The starting design is a 90-residue minibinder that rests its third and fourth helices, and the loop between them, against a C_GCAxxG_C_C family protein from Spirochaetota. All structures and binding outcomes here are computed predictions, untested by experiment.

Target sequence: MQEEYVKRAMQLRKEGCNCAQAVACTFCDEVGLSEQTLFSVMEGFGGGMGAHQATCGAVSGAVAVVGLLTSKGSVEAATKSLSYSRSAAILTEFLDKNGSLVCKDLLGDETGHVLQTCDGCVEDAVRMVHNLLQKAIKENN

Starting binder: GLEGLSDEEIQALLRAILAEMRERRKEASPEMAALHDEARELARKSPRLAKYIRNAVVSKQRSVEAGSSVDHAVRDARDLLDGLAILAAQ

Here is the predicted structure of the unmutated complex.
């Protein structure tokens, strides 16, 4: 079950997806968007949003999926606070496990010490999104 | 130990160790070694971007040493380096 999602993400990496694309495209059926659409949306978030300078691509992909699973698509639906709660939960768990949300820190660009590899970040993000999805199903449906 | 070595002797030893590590990286992945060479040349030509250019490859080599897929690392580094080369040309 969860391992099938991780295997799908790793297959997407093998096919050429960056980390953000791999995480997001793994959940295309659940979010109701085409793989092509998610691939394009997430492409610029790879490589830590500009040569490792910012957020890990796997985390960015996870946040995008959380938003798509949570949002009802309008201001009137008022789902923003739930989206924020779920994103914060994902980021808190990722930060607790890996020590940073920032690509250059995770890869050790300044320290020479890897906190987590890109593929490890993808696996972690996919597991955390899958856990959140399962919890949301229990709580709501 | 190192107690009996002059500063010059210590620096020579460090250079030799670094040279040996470089040769072992070439044996492990010719593709990564070529990316390192490309990054060195591009960084020389683009001092403002040099840190990002070097890290595009060095960080992926470090990930491979930490157990990441060589194929993924090569592709990631290739894509980042190509993007930085486009930016450097502007």
């Amino acid at each position: 079950m969860q391992e099938e999602y991780v295997k799908r993400a790793m297959q997407l990496r093998k096919e050429g997806c960056n980390c953000a694309q791999a995480v997001a495209c793994t959940f295309c059926d659940e979010v109701g968007l085409s793989e092509q659409t998610l691939f394009s949306v997430m492409e610029g978030f790879g490589g830590g949003m500009g040569a490792h300078q910012a957020t890990c691509g796997a985390v960015s992909g996870a946040v995008a999926v959380v938003g798509l699973l949570t949002s009802k698509g309008s201001v009137e639906a008022a789902t923003k606070s739930l989206s924020y709660s779920r994103s914060a939960a994902i980021l808190t768990e990722f930060l607790d496990k890996n020590g940073s949300l920032v690509c250059k820190d995770l890869l050790g660009d300044e320290t020479g010490h890897v906190l987590q590899t890109c593929d490890g970040c993808v696996e972690d993000a996919v597991r955390m999104v899958h856990n959140l999805l399962q919890k949301a199903i229990k709580e709501n449906n | 130990g190192l107690e009996g070595l002059s500063d010059e002797e210590i620096q020579a030893l460090l250079r030799a160790i670094l040279a040996e590590m470089r040769e072992r990286r070439k044996e492990a992945s010719p593709e990564m070694a070529a990316l390192h060479d490309e990054a060195r040349e591009l960084a020389r030509k683009s001092p403002r971007l040099a840190k990002y250019i070097r890290n595009a490859v060095v960080s992926k080599q470090r990930s491979v040493e930490a157990g990441s897929s060589v194929d993924h690392a090569v592709r990631d580094a290739r894509d980042l380096l190509d993007g930085l080369a486009i930016l450097a040309a502007q």

Helix 3 follows the target's largely looped stretch from L107 to T117. Helix 4 makes polar contacts with target R13, K14 and D119, and lays two leucines against target A51 and H52. Each step mutates the reference, the best design so far.

## Step 1: N55R/K60R

Binder N55 lies against target D109, while K60 grazes target H52, L107 and C118. Relative to the reference, N55R/K60R is predicted to be detrimental to binding. The variant cannot be placed reliably, so the cause is unclear.

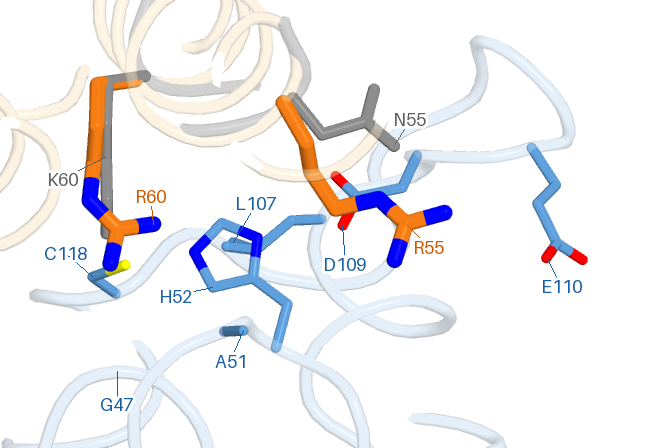
N55R/K60R near target H52, L107 and D109, with old side chains gray, new ones orange and target residues blue. Throughout, dashed lines are the polar contacts of just the one model drawn; some don't hold up in repeat predictions, and the text doesn't count them.

## Step 2: S68Q

S68, in the binder's connecting loop, touches target T117 and hydrogen-bonds to D119. If the binder takes on S68Q, its engagement is expected to be enhanced. Glutamine keeps both contacts and adds hydrogen bonds to the target backbone at C118 and D119. Its longer reach apparently outweighs the contacts that binder S59 and R62 lose with target L107. S68Q is carried forward.

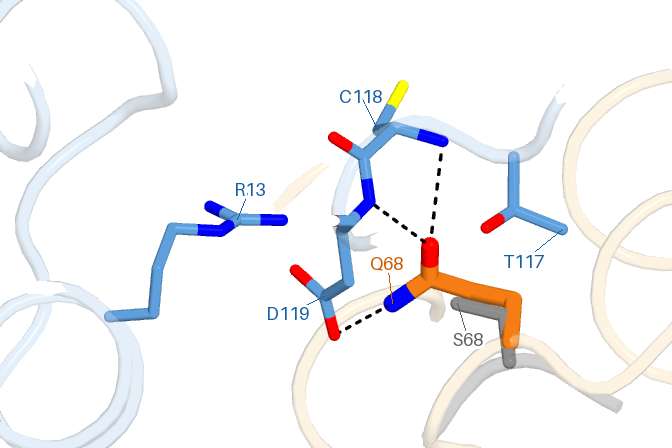
S68Q beside target T117, C118 and D119.

## Step 3: H72E

Binder H72 leans on target R13 and D119, hydrogen-bonding to the latter. Against the reference, the H72E variant ties on predicted affinity and is not kept. Glutamate gains a bond to the backbone of target K14, perhaps offset by like charge near target D119 and the loss of binder Q68's bond to target C118.

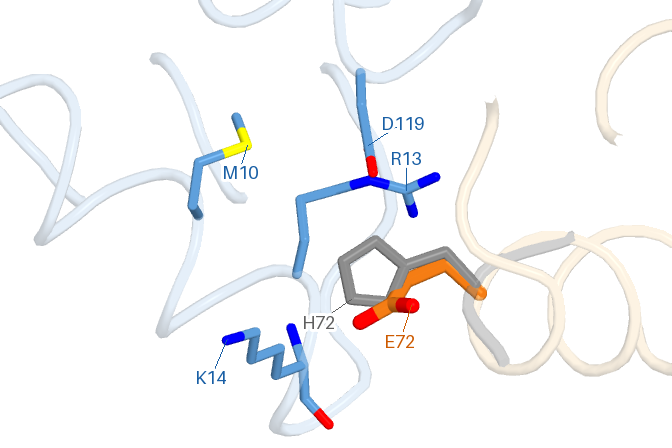
H72E among target R13, K14 and D119.

## Step 4: Y52D/R62L/L80V

Binder Y52 and L80 together cover target A51, H52 and Q53, while R62 hydrogen-bonds to the target backbone at G108 and G112. For the Y52D/R62L/L80V variant, the computed strength of binding shrinks sharply. No dependable pose emerges. Leucine cannot supply arginine's side-chain hydrogen bonds, but any of the three mutations could contribute.

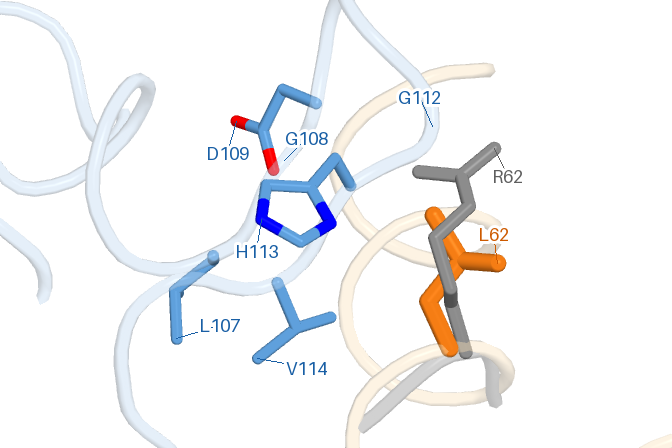
R62L beside target G108, G112 and V114.

## Step 5: Y52S/D76H/L80K

Binder D76 forms a salt bridge with target R13, and Y52 and L80 both meet target A51. Y52S/D76H/L80K is predicted to be strongly detrimental. Its placement is uncertain, though removing both an aromatic ring and the acidic half of a salt bridge is plausibly costly.

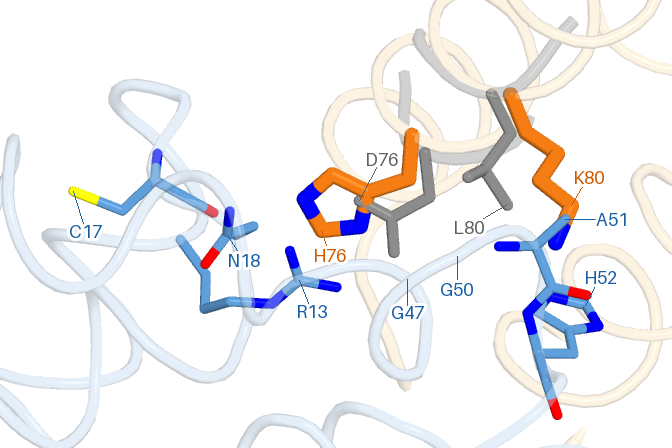
L80K and D76H, laid onto the earlier design's pose, near target R13, A51 and H52.

## Step 6: D76S

Here only binder D76, the partner of target R13, changes. With D76S, engagement is expected to be impaired. The short, neutral serine hardly reaches the arginine, which suggests that the salt bridge matters.

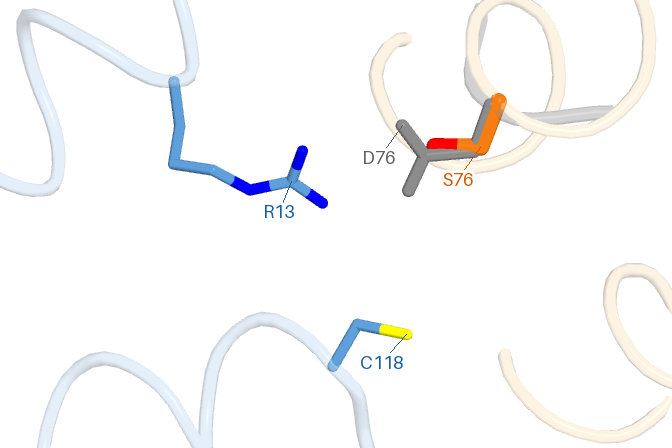
D76S with target R13 and C118.

## Step 7: Y52H

Binder Y52 rests on target A51 and Q53. The Y52H variant ties with the reference on modelled affinity and is not adopted. The smaller ring retains only the Q53 contact, while binder K51 gains a salt bridge with target E110 that may compensate.

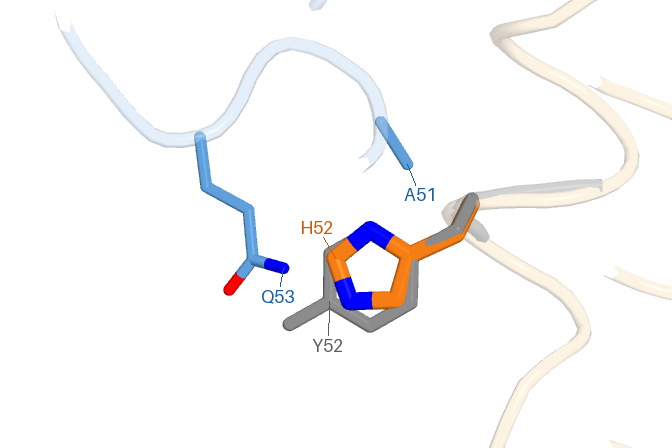
Binder mutation Y52H beside target A51 and Q53.

## Step 8: S59A/R62Q/L84T

Binder S59 hydrogen-bonds to target D109, R62 holds the target's loop backbone, and L84 touches target A51. For S59A/R62Q/L84T, predicted binding strength falls steeply. With no trustworthy pose, lost hydrogen bonds along the loop are only a possible explanation.

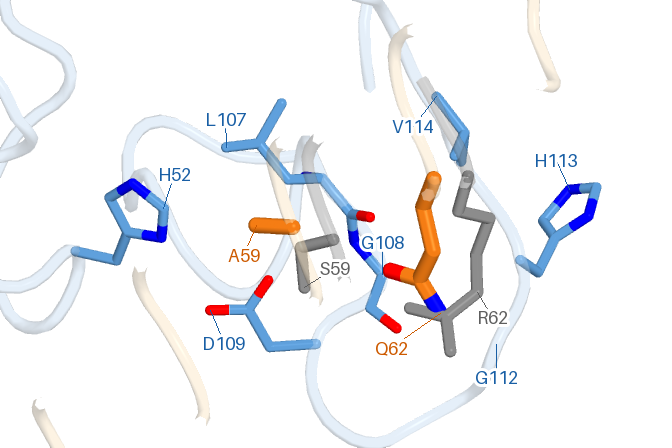
R62Q and S59A near target G108, D109 and G112.

## Step 9: R62D/S63A

Besides its bonds to the target backbone, binder R62 lies on target G112 and V114; S63 skims target L107, V114 and T117. R62D/S63A is predicted to be highly detrimental. Aspartate makes neither backbone bond and scarcely meets the loop, although binder K60 gains a bond to target H52. Losing arginine's reach and hydrogen-bond donors is the likelier cause, but the two mutations are not separated.

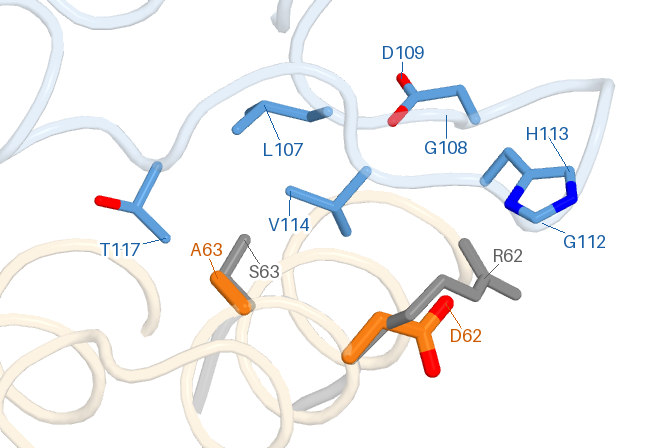
R62D/S63A with target G108, G112, V114 and T117.

## Step 10: H72D

Binder H72 contacts target R13 and bonds to D119. If the binder takes on H72D, engagement is expected to be preserved, and the reference stands. Aspartate touches both residues but brings like charge close to D119. Binder Q68 loses a bond to that residue and R62 leaves target V114, while new packing by binder S63 and R75 may restore the balance.

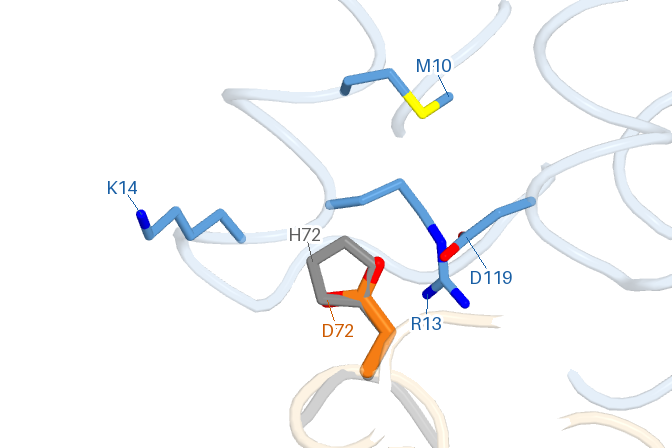
H72D among target R13, K14 and D119.

## Step 11: Q68V

Binder Q68 hydrogen-bonds to target C118 and D119. Against the reference, the Q68V variant loses heavily on predicted affinity. It yields no reliable pose. Unlike serine or glutamine, valine has no side-chain group for hydrogen bonding, which this site seems to need.

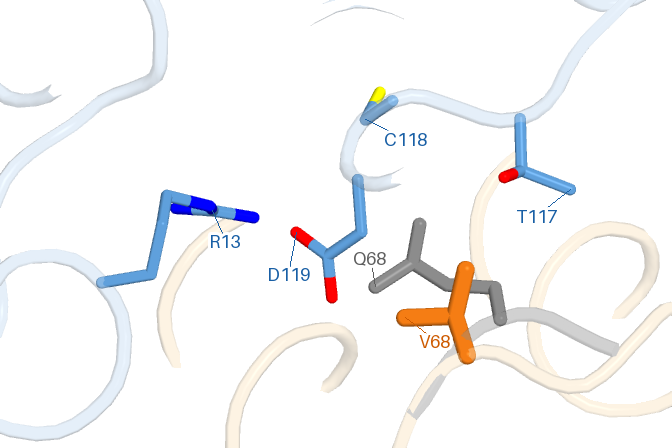
Q68V beside target T117, C118 and D119.

## Step 12: S59F

Binder S59 makes a hydrogen bond to target D109. For the S59F variant, modelled binding strength shrinks. The ring spreads over target H52, K104, L107 and D109, but the hydrogen bond goes, as does the packing of binder N55 on target D109 and of binder L80 on target H52. Bulk here seems a poor trade for a well-placed hydroxyl.

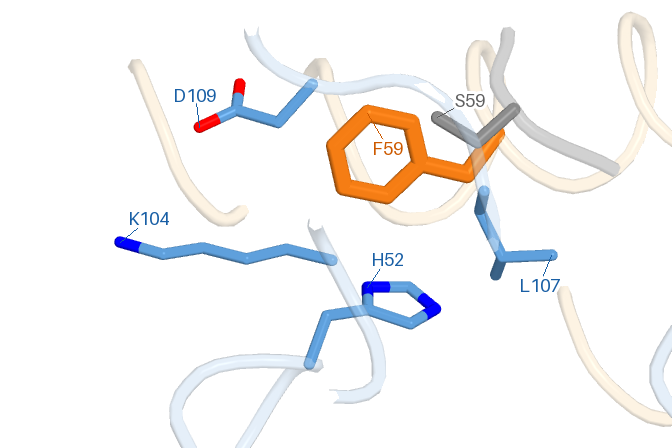
S59F among target H52, K104, L107 and D109.

## Step 13: Y52M/S59V/K60H

Binder Y52 covers target A51 and Q53, S59 bonds to target D109, and K60 brushes target H52. Y52M/S59V/K60H is predicted to be detrimental. Methionine keeps tyrosine's partners, histidine bonds to target H52, and valine sits against target L107 and D109. Binder N55 gains a bond to target D109, but losing the serine's bond, and Q68's bond to target C118, may count for more.

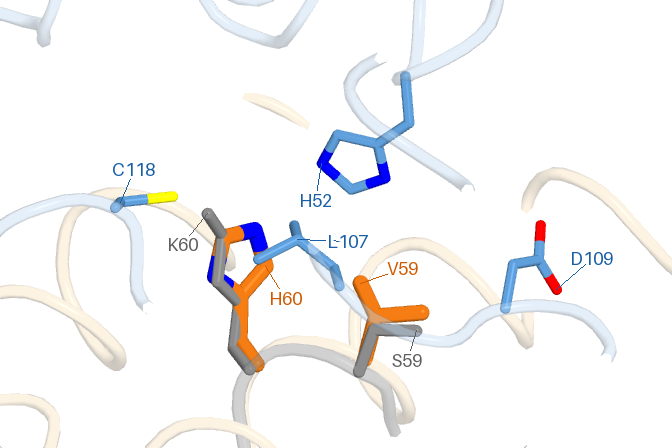
S59V and K60H near target H52, L107 and D109.

## Step 14: L80I

Binder L80 lies against target A51 and H52. With L80I, engagement is expected to be enhanced. Isoleucine meets target G47 and A51 instead, binder K60 gains a hydrogen bond to target H52, and Y52 slips off target A51. The altered branching may leave the histidine more accessible to the lysine. L80I joins the reference.

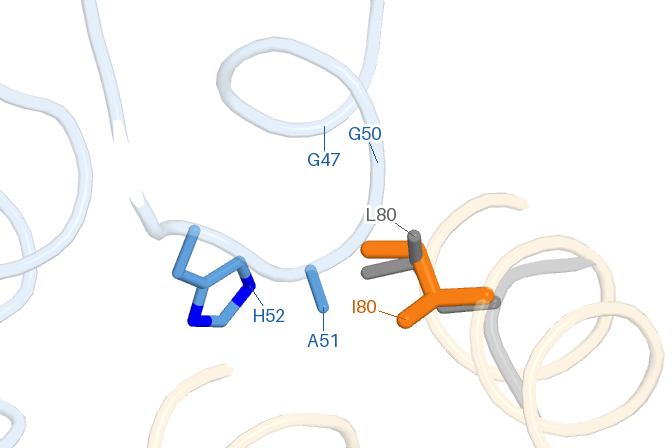
L80I beside target G47, A51 and H52.

## Step 15: K60Y/R75I

Binder K60 now bonds to target H52, and R75 to the backbone of target K14. The K60Y/R75I variant ties on computed affinity and is set aside. Tyrosine keeps the bond and adds packing against target H52 and L107, whereas isoleucine makes only glancing contact. A gain at one site may cancel a loss at the other.

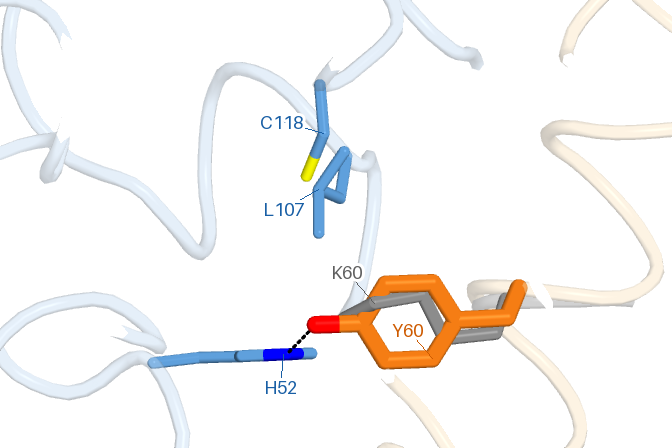
K60Y with target H52, L107 and C118.

## Step 16: L2E/A16E/K60Y

Binder L2, in a loop, and A16, in helix 1, have no steady target contact; K60 bonds to target H52. For L2E/A16E/K60Y, predicted binding strength grows, and all three mutations are kept. Tyrosine repeats its contacts from step 15. As there, binder Y52 regains target A51, L84 leaves it, and N55 bonds to target D109. Adding the ring while retaining R75 is a plausible explanation, although the glutamates, still off the interface, may contribute.

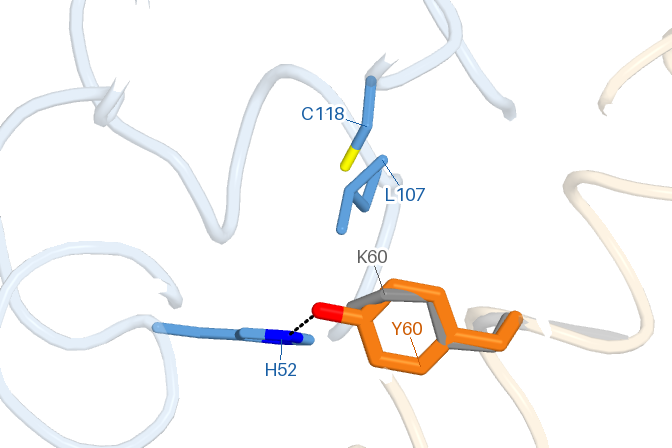
K60Y beside target H52, L107 and C118.

## Step 17: S69D/I80E

Binder loop residue S69 grazes target D119, and I80 rests on target G47 and A51. S69D/I80E is predicted to be beneficial and becomes the reference. D69 remains marginal, but E80 lies against target H52 and hydrogen-bonds to it, and binder H72 gains a bond to the backbone of target K14. These new bonds may explain the gain, though neither mutation is tested alone.

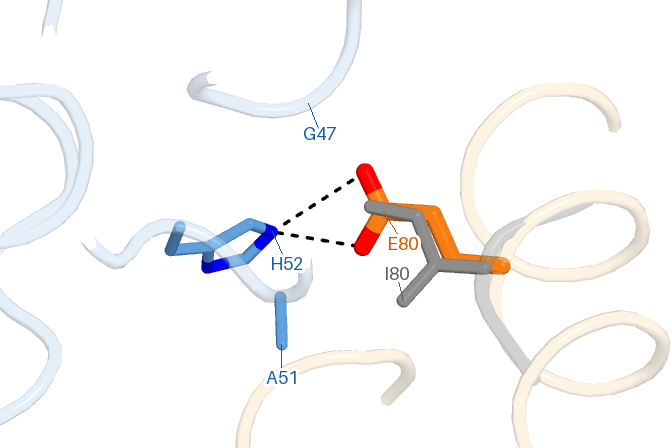
I80E beside target G47, A51 and H52.

## The resulting design

The best design carries L2E/A16E/K60Y/S68Q/S69D/L80E relative to the start. It is predicted to bind far better, through a confidently modelled interface.

Final binder: GEEGLSDEEIQALLREILAEMRERRKEASPEMAALHDEARELARKSPRLAKYIRNAVVSYQRSVEAGQDVDHAVRDARDELDGLAILAAQ

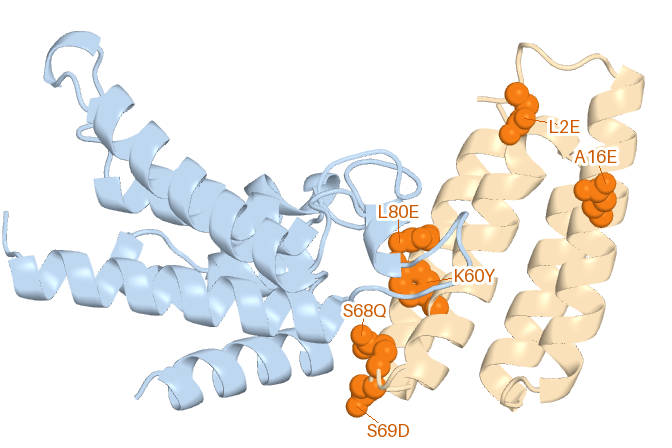
The whole final complex, with the target pale blue, the binder pale orange and side chains that differ from the start as orange spheres.

## What this target wants

The predictions favor polar side chains that reach the target's backbone and charged groups. The clearest cases are glutamine at binder position 68, bonding to target C118 and D119, and aspartate at 76, paired with target R13. Serine at 59 suits target D109. Arginine at 62 holds the target backbone at G108 and G112, and every variant lacking it fares far worse, though all carry other mutations.

Around target H52, the favored combination is tyrosine at binder position 60 and glutamate at 80, each supported only by combined mutations. Arginine at 75 seems worth keeping for its bond to target K14. Binder position 52 accepts tyrosine or histidine, and 72 tolerates acids without benefit.

The predictions argue against valine at 68, phenylalanine at 59 and serine at 76, each of which gives up a specific hydrogen bond or salt bridge.